The target is a bacterial VapC family toxin, from a type II toxin-antitoxin system. Its site is a largely helical surface, where nonpolar residues such as F44, I48, L52, P99 and F100 lie among charged ones such as R51, R97 and R102.

Target sequence: MKTYLIDTHIFIWAILENPKLSEKIVMLLKDTDNQIFVSQVSLFEIAIKQRLNKLPNFDISINELVEKIELVDFKILPIKNEHINTYNTIELVADHRDPFDRLLIATVFQEGITLISADEKFKYYQSQIQIIDNH

The starting design is an 84-residue minibinder that meets the site mainly through helices 2 and 3.

Starting sequence: MTPMEILYEKAKAAETMEEADHLVIPAYFEFYDLIQRGIEDPELDDLLVDFMDVVADPDSSEEEYVAAFKRQVDRLYDVVQANQ

Predicted structure:
């Protein structure tokens, strides 16, 4: 069994079955021997962006998303105190201030799991965490 | 003390960017609770935008960041108290 955490963009694309997901990532997400996590941070980000009308065409409620996560056999990884503690200690290697991204990095670092992301900004952390990109 | 009261007191005591930055995630927990409770306070939307801009601004000096952060937590406290 291998364990992965998907970032918010990968999560949204998976829910929408968006063809931007590479065949490699689709196969990883569908493999029943893999455990796929979605961070509670991604639910925060989606809720905030939906409130501010920054996610047109993705108007699925948080309650519906939680049900969908269970349906596709993903798991929600709650924000834990040790993730926040690690967030407080992670040294930024680039000019990158997004607190949601920083907490996600702290989470995968603390849990020792691989991040799946399409965001090139995470490359700055490749010495500290394992990343699979969407190529 | 409620989580918001704890956050408020810690923000008032913060003097460094690091001390303020440690409170960003706790503040987002409060925002998330307000959103999920369906609060329709128009100040909430303006505050969300301003808070996100403050915490993500790469160009703030430490003094500017800490002062701006404290102002947003003051606003958050008022929204939370008005919608208990």
């Amino acid at each position: 069994m291998k364990t992965y955490l998907i970032d918010t963009h990968i999560f949204i694309w998976a829910i929408l079955e968006n063809p931007k997901l590479s065949e490699k990532i689709v196969m990883l997400l569908k493999d029943t021997d893999n455990q796929i996590f979605v961070s509670q941070v991604s639910l925060f980000e989606i809720a905030i962006k939906q409130r501010l009308n920054k996610l047109p065409n993705f108007d699925i409620s948080i309650n519906e998303l939680v049900e969908k996560i269970e349906l596709v056999d993903f798991k929600i990884l709650p924000i834990k105190n040790e993730h926040i503690n690690t967030y407080n200690t992670i040294e930024l290697v680039a000019d990158h201030r997004d607190p949601f991204d920083r907490l996600l990095i702290a989470t995968v670092f603390q849990e020792g799991i691989t991040l799946i992301s399409a965001d090139e900004k995470f490359k700055y952390y490749q010495s500290q965490i394992q990343i699979i990109d969407n190529h | 003390m409620t989580p918001m009261e704890i956050l408020y007191e810690k923000a008032k005591a913060a003097e460094t960017m690091e001390e303020a930055d440690h409170l960003v995630i706790p503040a987002y927990f409060e925002f998330y609770d307000l959103i999920q409770r369906g609060i329709e306070d128009p100040e909430l939307d303006d505050l969300l935008v301003d808070f996100m801009d403050v915490v993500a601004d790469p160009d703030s000096s430490e003094e500017e960041y800490v002062a701006a952060f404290k102002r947003q937590v003051d606003r958050l406290y008022d929204v939370v108290q008005a919608n208990q």

Every structure and outcome here is computed, with nothing measured in a lab. All swaps are in the binder, and each mutant is made from, and compared with, the best design so far.

## Mutant 1: helix 2

What does D21N+V24R do?

Result: Predicted binding is far weaker, and the model cannot place the binder reliably. D21 had a hydrogen bond to target Y87 and a salt bridge to R102, while V24 rested on target P99. Removing the acid and putting a long cation against the proline could each be costly.

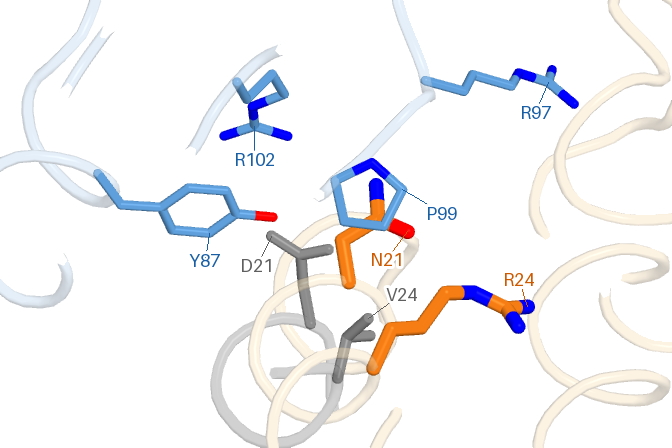
D21N+V24R near target Y87, R97, P99 and R102, with old side chains gray, new ones orange and target residues blue. Each close-up shows one of several predicted models, with close polar atoms joined by dashes; some don't hold up in repeat predictions, and the text doesn't count them.

## Mutant 2: helix 2

How does Y32F+Q36L fare?

Result: Computed binding is about unchanged. F32 covers target F44 and A47 as the tyrosine did, suggesting that the ring matters more than its hydroxyl. L36 gives up the glutamine's contact with target I62, at no evident net cost.

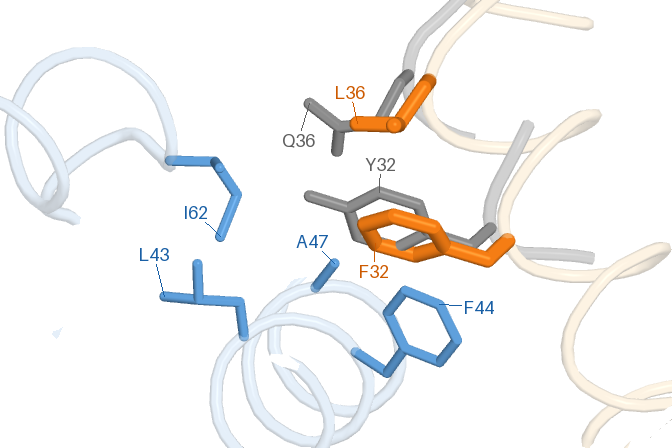
Y32F+Q36L beside target L43, F44, A47 and I62.

## Mutant 3: a loop and helix 3

What follows from E40R+L48A+M52I?

Result: This is a much poorer predicted binder. Binder L48 lay against target I48 and L52, but alanine reaches only L52. Position 52 slips from packing on target I48 to grazing it, and loop position 40 only brushes target R51 with either charge. Thinner nonpolar packing is a plausible cause.

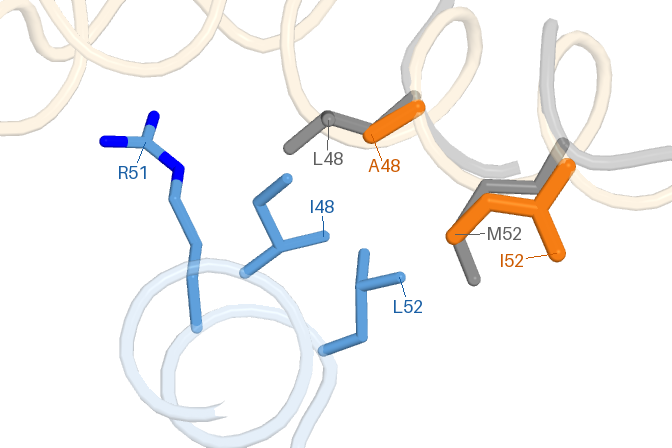
L48A+M52I facing target I48, R51 and L52.

## Mutant 4: helices 3 and 4

Does L48I+Y65E change anything?

Result: The mutant is roughly level by the score. The isoleucine keeps target L52 but loses target I48, as does binder M52. E65 forms a salt bridge with target R97, which the tyrosine hardly reached. Gain and loss may cancel, or both may be small.

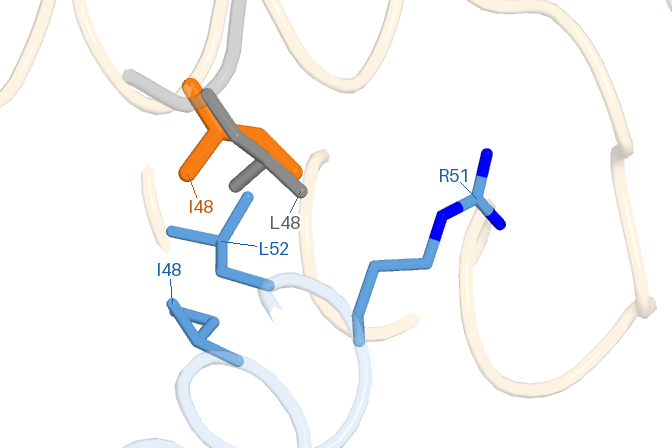
L48I next to target I48, R51 and L52.

## Mutant 5: helices 2 and 3

What happens with I25M+D45W?

Result: Computed binding goes down. M25 keeps target Y87 and L103, trading I84 for F44 and P99. W45 lies on target R51 and L52 but cannot form the aspartate's salt bridge. Binder E40 takes up a bridge to that arginine, while the backbone of binder I39 loses its hydrogen bond to it. Disturbance around target R51 may explain the drop.

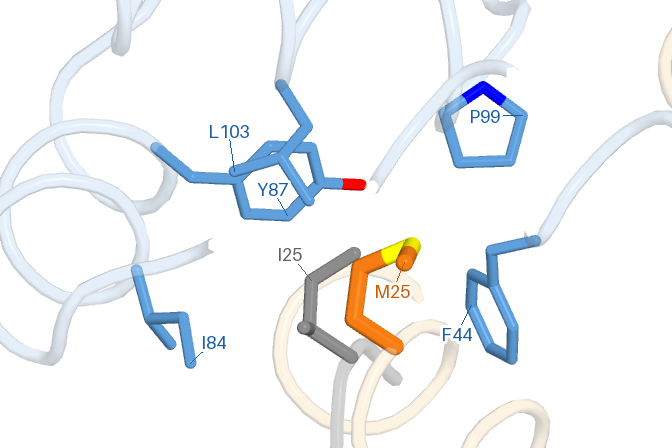
I25M among target F44, I84, Y87, P99 and L103.

## Mutant 6: helices 3 and 4

Where does L48V+Y65F stand?

Result: It is inferior by the score. Valine holds target L52 alone, binder M52 also leaves target I48, and F65 loses the tyrosine's faint touch on target R97. The losses resemble those in mutant 4, but here the side chain at 48 is smaller and no new salt bridge forms at 65, either of which might matter.

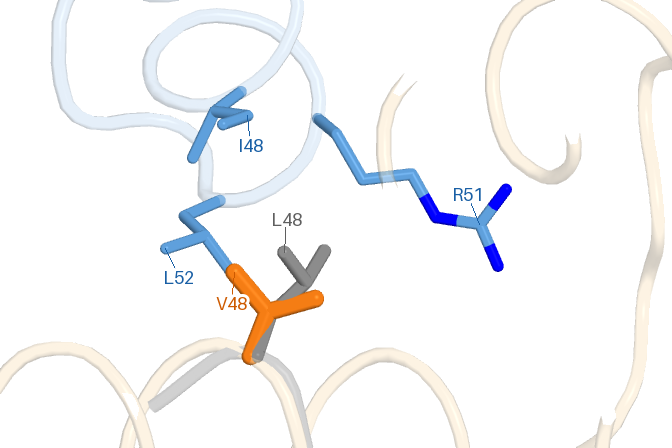
L48V opposite target I48, R51 and L52.

## Mutant 7: helices 2 and 4

What is the effect of Y32P+I35L+Y65H?

Result: Computed binding falls sharply. P32 retains target F44 but not A47, and L35 retains target R51 but not A47 or I48. H65 stays at the fringe of target R97. Besides removing a ring, proline lacks the backbone NH that a helix needs, so it may distort helix 2.

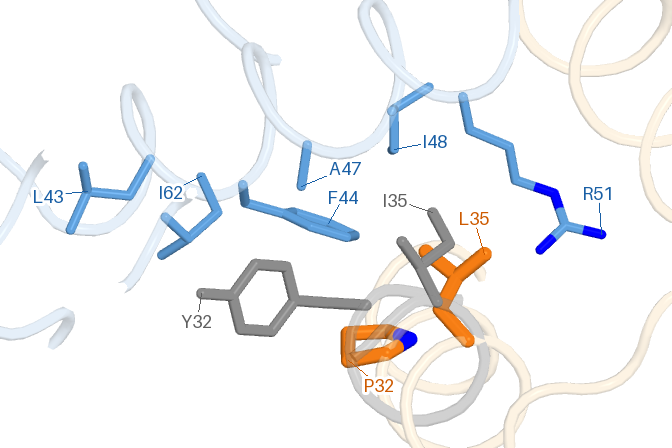
Y32P+I35L near target F44, A47, I48 and R51.

## Mutant 8: helix 2

How does Y28H+I35R compare?

Result: It is far inferior by the score, with no dependable model of the complex. Y28 had lain on target I48 and F100, and I35 on target A47, I48 and R51. Both swaps bring polar groups to a greasy patch, and the new arginine might also repel target R51.

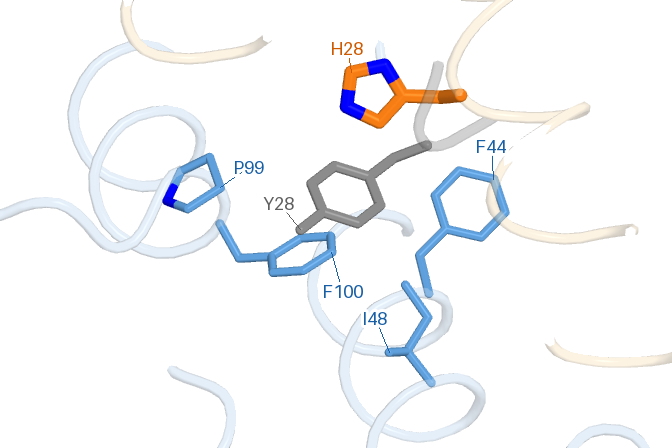
Y28H beside target F44, I48, P99 and F100.

## Mutant 9: helices 2 and 3

What comes of H22R+L48V+V55Y?

Result: Predicted binding is much weaker. R22 keeps the histidine's contact with target N88, and Y55 adds target D98 to the valine's P99. V48 again loses target I48, and binder I25 leaves target I84. The valine at 48 may contribute, but these modest shifts do not explain so large a fall.

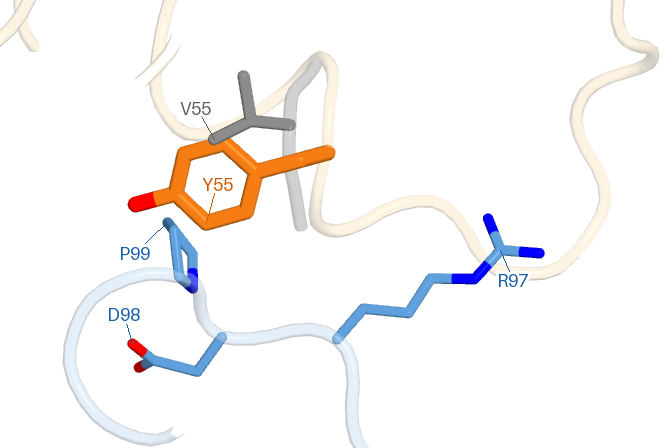
V55Y by target R97, D98 and P99.

## Mutant 10: helix 3 and the following loop

What does V55Q+D57Y bring?

Result: Predicted binding stays about the same. Q55 sits on target P99 as valine did, and position 57 only skims target R97 before and after. This edge of the interface seems to tolerate quite different side chains.

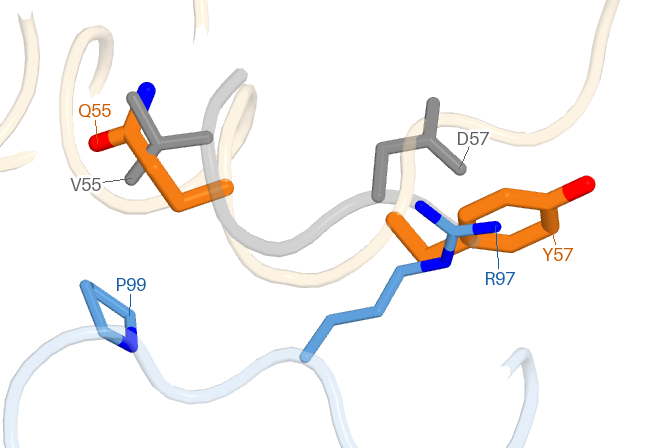
V55Q+D57Y alongside target R97 and P99.

## Mutant 11: helices 2 and 3

How does D21S+Y32I+L48P turn out?

Result: The mutant is a far poorer predicted binder, and its placement is uncertain. The swaps remove the acid that bound target Y87 and R102, the ring on target F44 and A47, and the leucine on target I48 and L52. Proline may also kink helix 3, so no single cause stands out.

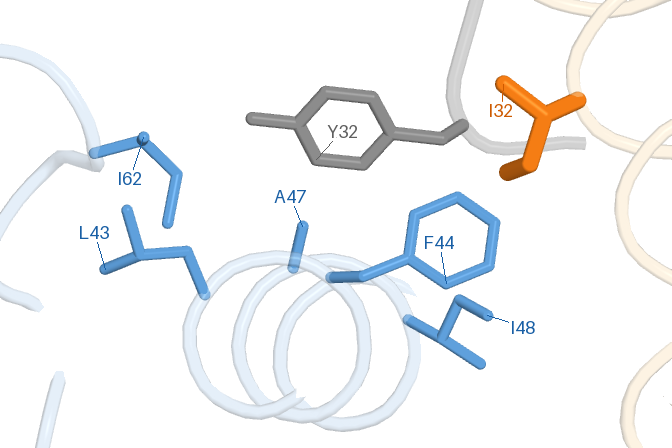
Y32I near target L43, F44, A47, I48 and I62.

## Mutant 12: helices 2 and 3

What about F29L+L48F?

Result: Predicted binding is weaker. F48 keeps both of the leucine's partners, target I48 and L52. L29 loses the ring's packing on target F44 and I79, merely brushing I79 and I84, and binder D21 loses its hydrogen bond to target Y87. The smaller residue at 29 looks responsible, though the bulkier one at 48 could also shift the fit.

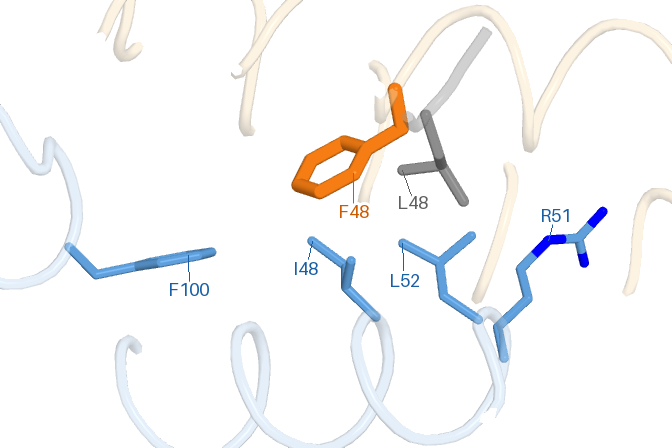
L48F against target I48, R51, L52 and F100.

## Mutant 13: helix 3 and the following loop

What does L44A+D57S do?

Result: Computed binding drops steeply, and no trustworthy arrangement emerges. L44 had packed against target R51, whereas D57 scarcely met target R97. Since position 57 accepted tyrosine in mutant 10, the lost leucine is the likelier cause, perhaps because it also supports the binder's fold.

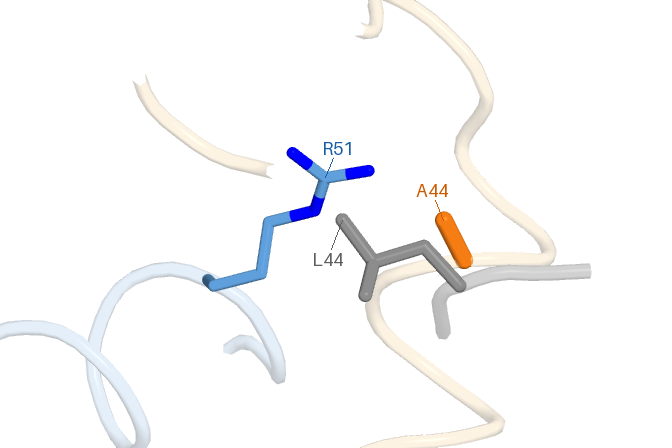
L44A near target R51, with the mutant laid onto the earlier design's pose.

## Mutant 14: helices 2, 3 and 4

How does E30Q+D45N+Y65F fare?

Result: It is about equal by the score. N45 replaces the salt bridge to target R51 with a hydrogen bond and packs on R51 and L52. Position 30 has no lasting target contact either way, and 65 remains marginal to target R97. A neutral polar partner for R51 appears sufficient at 45.

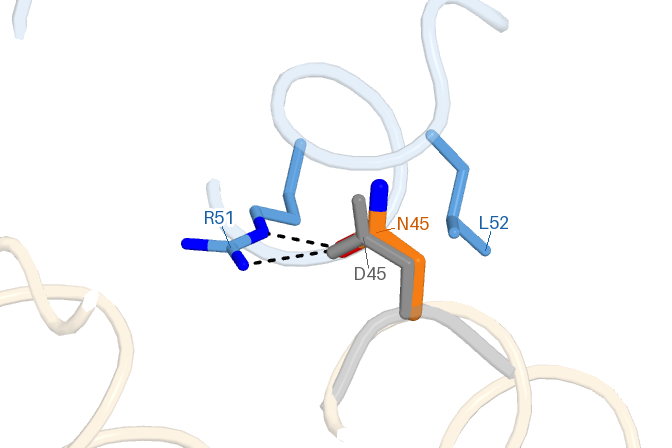
D45N beside target R51 and L52.

## Mutant 15: helix 3

What follows from D45E+L48K+V55L?

Result: Predicted binding is far weaker, and the binder cannot be positioned with confidence. E45 keeps the charge that paired with target R51, and L55 stays nonpolar where valine met target P99. Lysine is the harshest change, putting a charge where leucine met target I48 and L52, so it is the leading suspect.

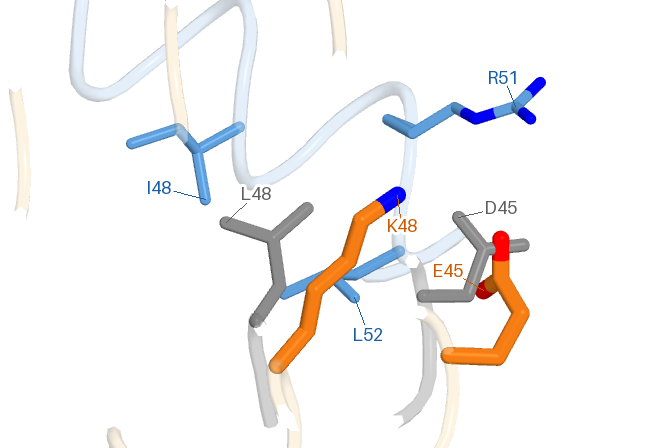
D45E+L48K near target I48, R51 and L52.

## Mutant 16: helix 2

What happens with E18V+I25W+Y28F?

Result: Computed binding goes up, and this becomes the best design so far. W25 keeps the isoleucine's partners, target I84, Y87 and L103, and adds V41, F44, P99 and F100. It also hydrogen-bonds to the backbone of target P99, a bond that suits the indole NH.

F28 adds target P99 to I48 and F100, while position 18 makes no steady contact. Binder Y32 and I35 lose some packing. Tryptophan filling a roomy nonpolar pocket is the likeliest source of the gain, though it is not tested alone.

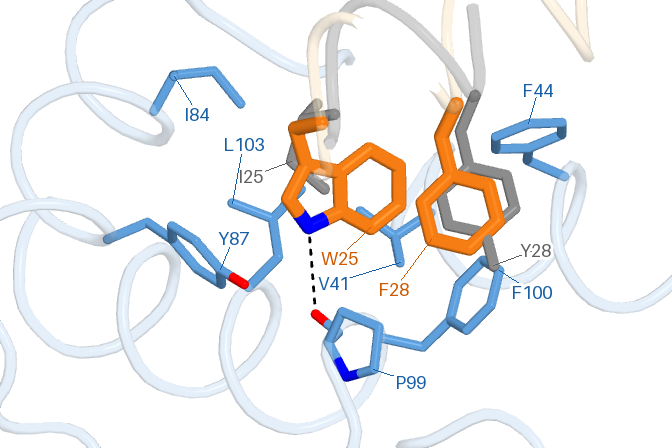
I25W+Y28F among target V41, F44, I84, Y87, P99, F100 and L103.

## Mutant 17: two loops and helix 3

What is the effect of E40T+L48Q+D57N?

Result: The mutant is far inferior by the score. Position 40 stays clear of the target, and 57 keeps the backbone hydrogen bond it now has with target R97. Q48 holds target L52 and gains a hydrogen bond to R51, but loses target I48. As with lysine, a polar group seems ill suited here, even when it finds a partner.

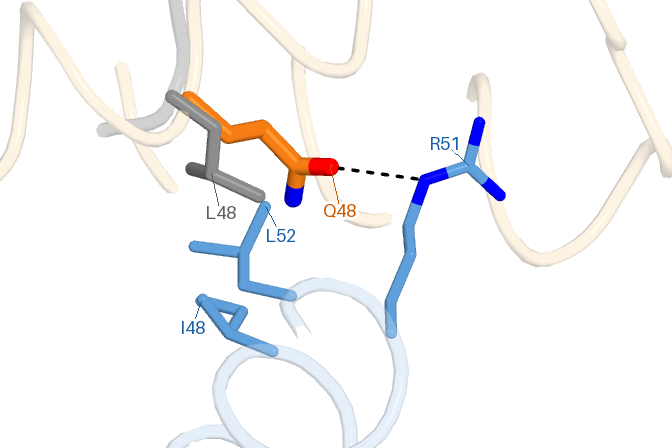
L48Q facing target I48, R51 and L52.

## Mutant 18: helices 2 and 3

How does F28Y+V49T compare?

Result: This is a better predicted binder, and both swaps are kept. The restored Y28 touches target I48, P99 and F100, just as phenylalanine did. T49 only grazes target L52 and K54, where valine packed on L52, and binder M52 exchanges target F100 for K49. These contacts do not explain the gain, and neither swap can be credited separately.

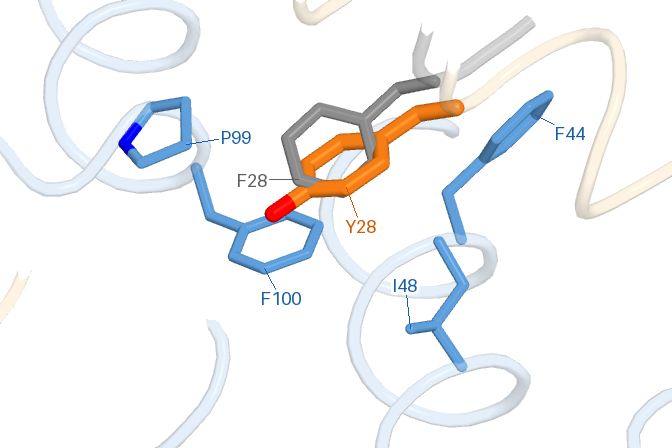
F28Y next to target F44, I48, P99 and F100.

## The overall best

Mutant 18 is the best design, carrying E18V+I25W+V49T relative to the start. Its predicted binding is far stronger than the starting design's, and its interface is modelled with confidence.

Final sequence: MTPMEILYEKAKAAETMVEADHLVWPAYFEFYDLIQRGIEDPELDDLLTDFMDVVADPDSSEEEYVAAFKRQVDRLYDVVQANQ

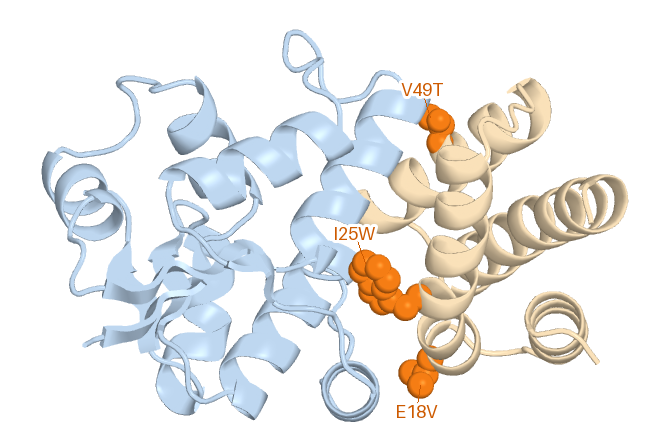
The final complex, with the target pale blue, the binder pale orange and side chains that differ from the start as orange spheres.

## What the target wants

The predictions favor an aromatic core on binder helix 2. W25 fills the pocket around target F44, Y87, P99 and L103, while Y28, F29 and Y32 cover the neighboring nonpolar surface. Phenylalanine appears acceptable at 32. I35, L44 and L48 are best kept nonpolar and of similar size, though isoleucine is tolerated at 48.

Around this core, the predictions favor an acid at binder 21 for target Y87 and R102, a small nonpolar residue at 24 for target P99, and aspartate or asparagine at 45 for target R51. In the final model, the backbone at binder 54, 55 and 57 hydrogen-bonds to target R97, and binder D53 pairs with target K54.

Because every mutant combines swaps, the warnings are inferences. The predictions argue against prolines within the contact helices, arginine at 24 or 35, smaller side chains at 28, 29 or 44, and small, polar or charged residues at 48.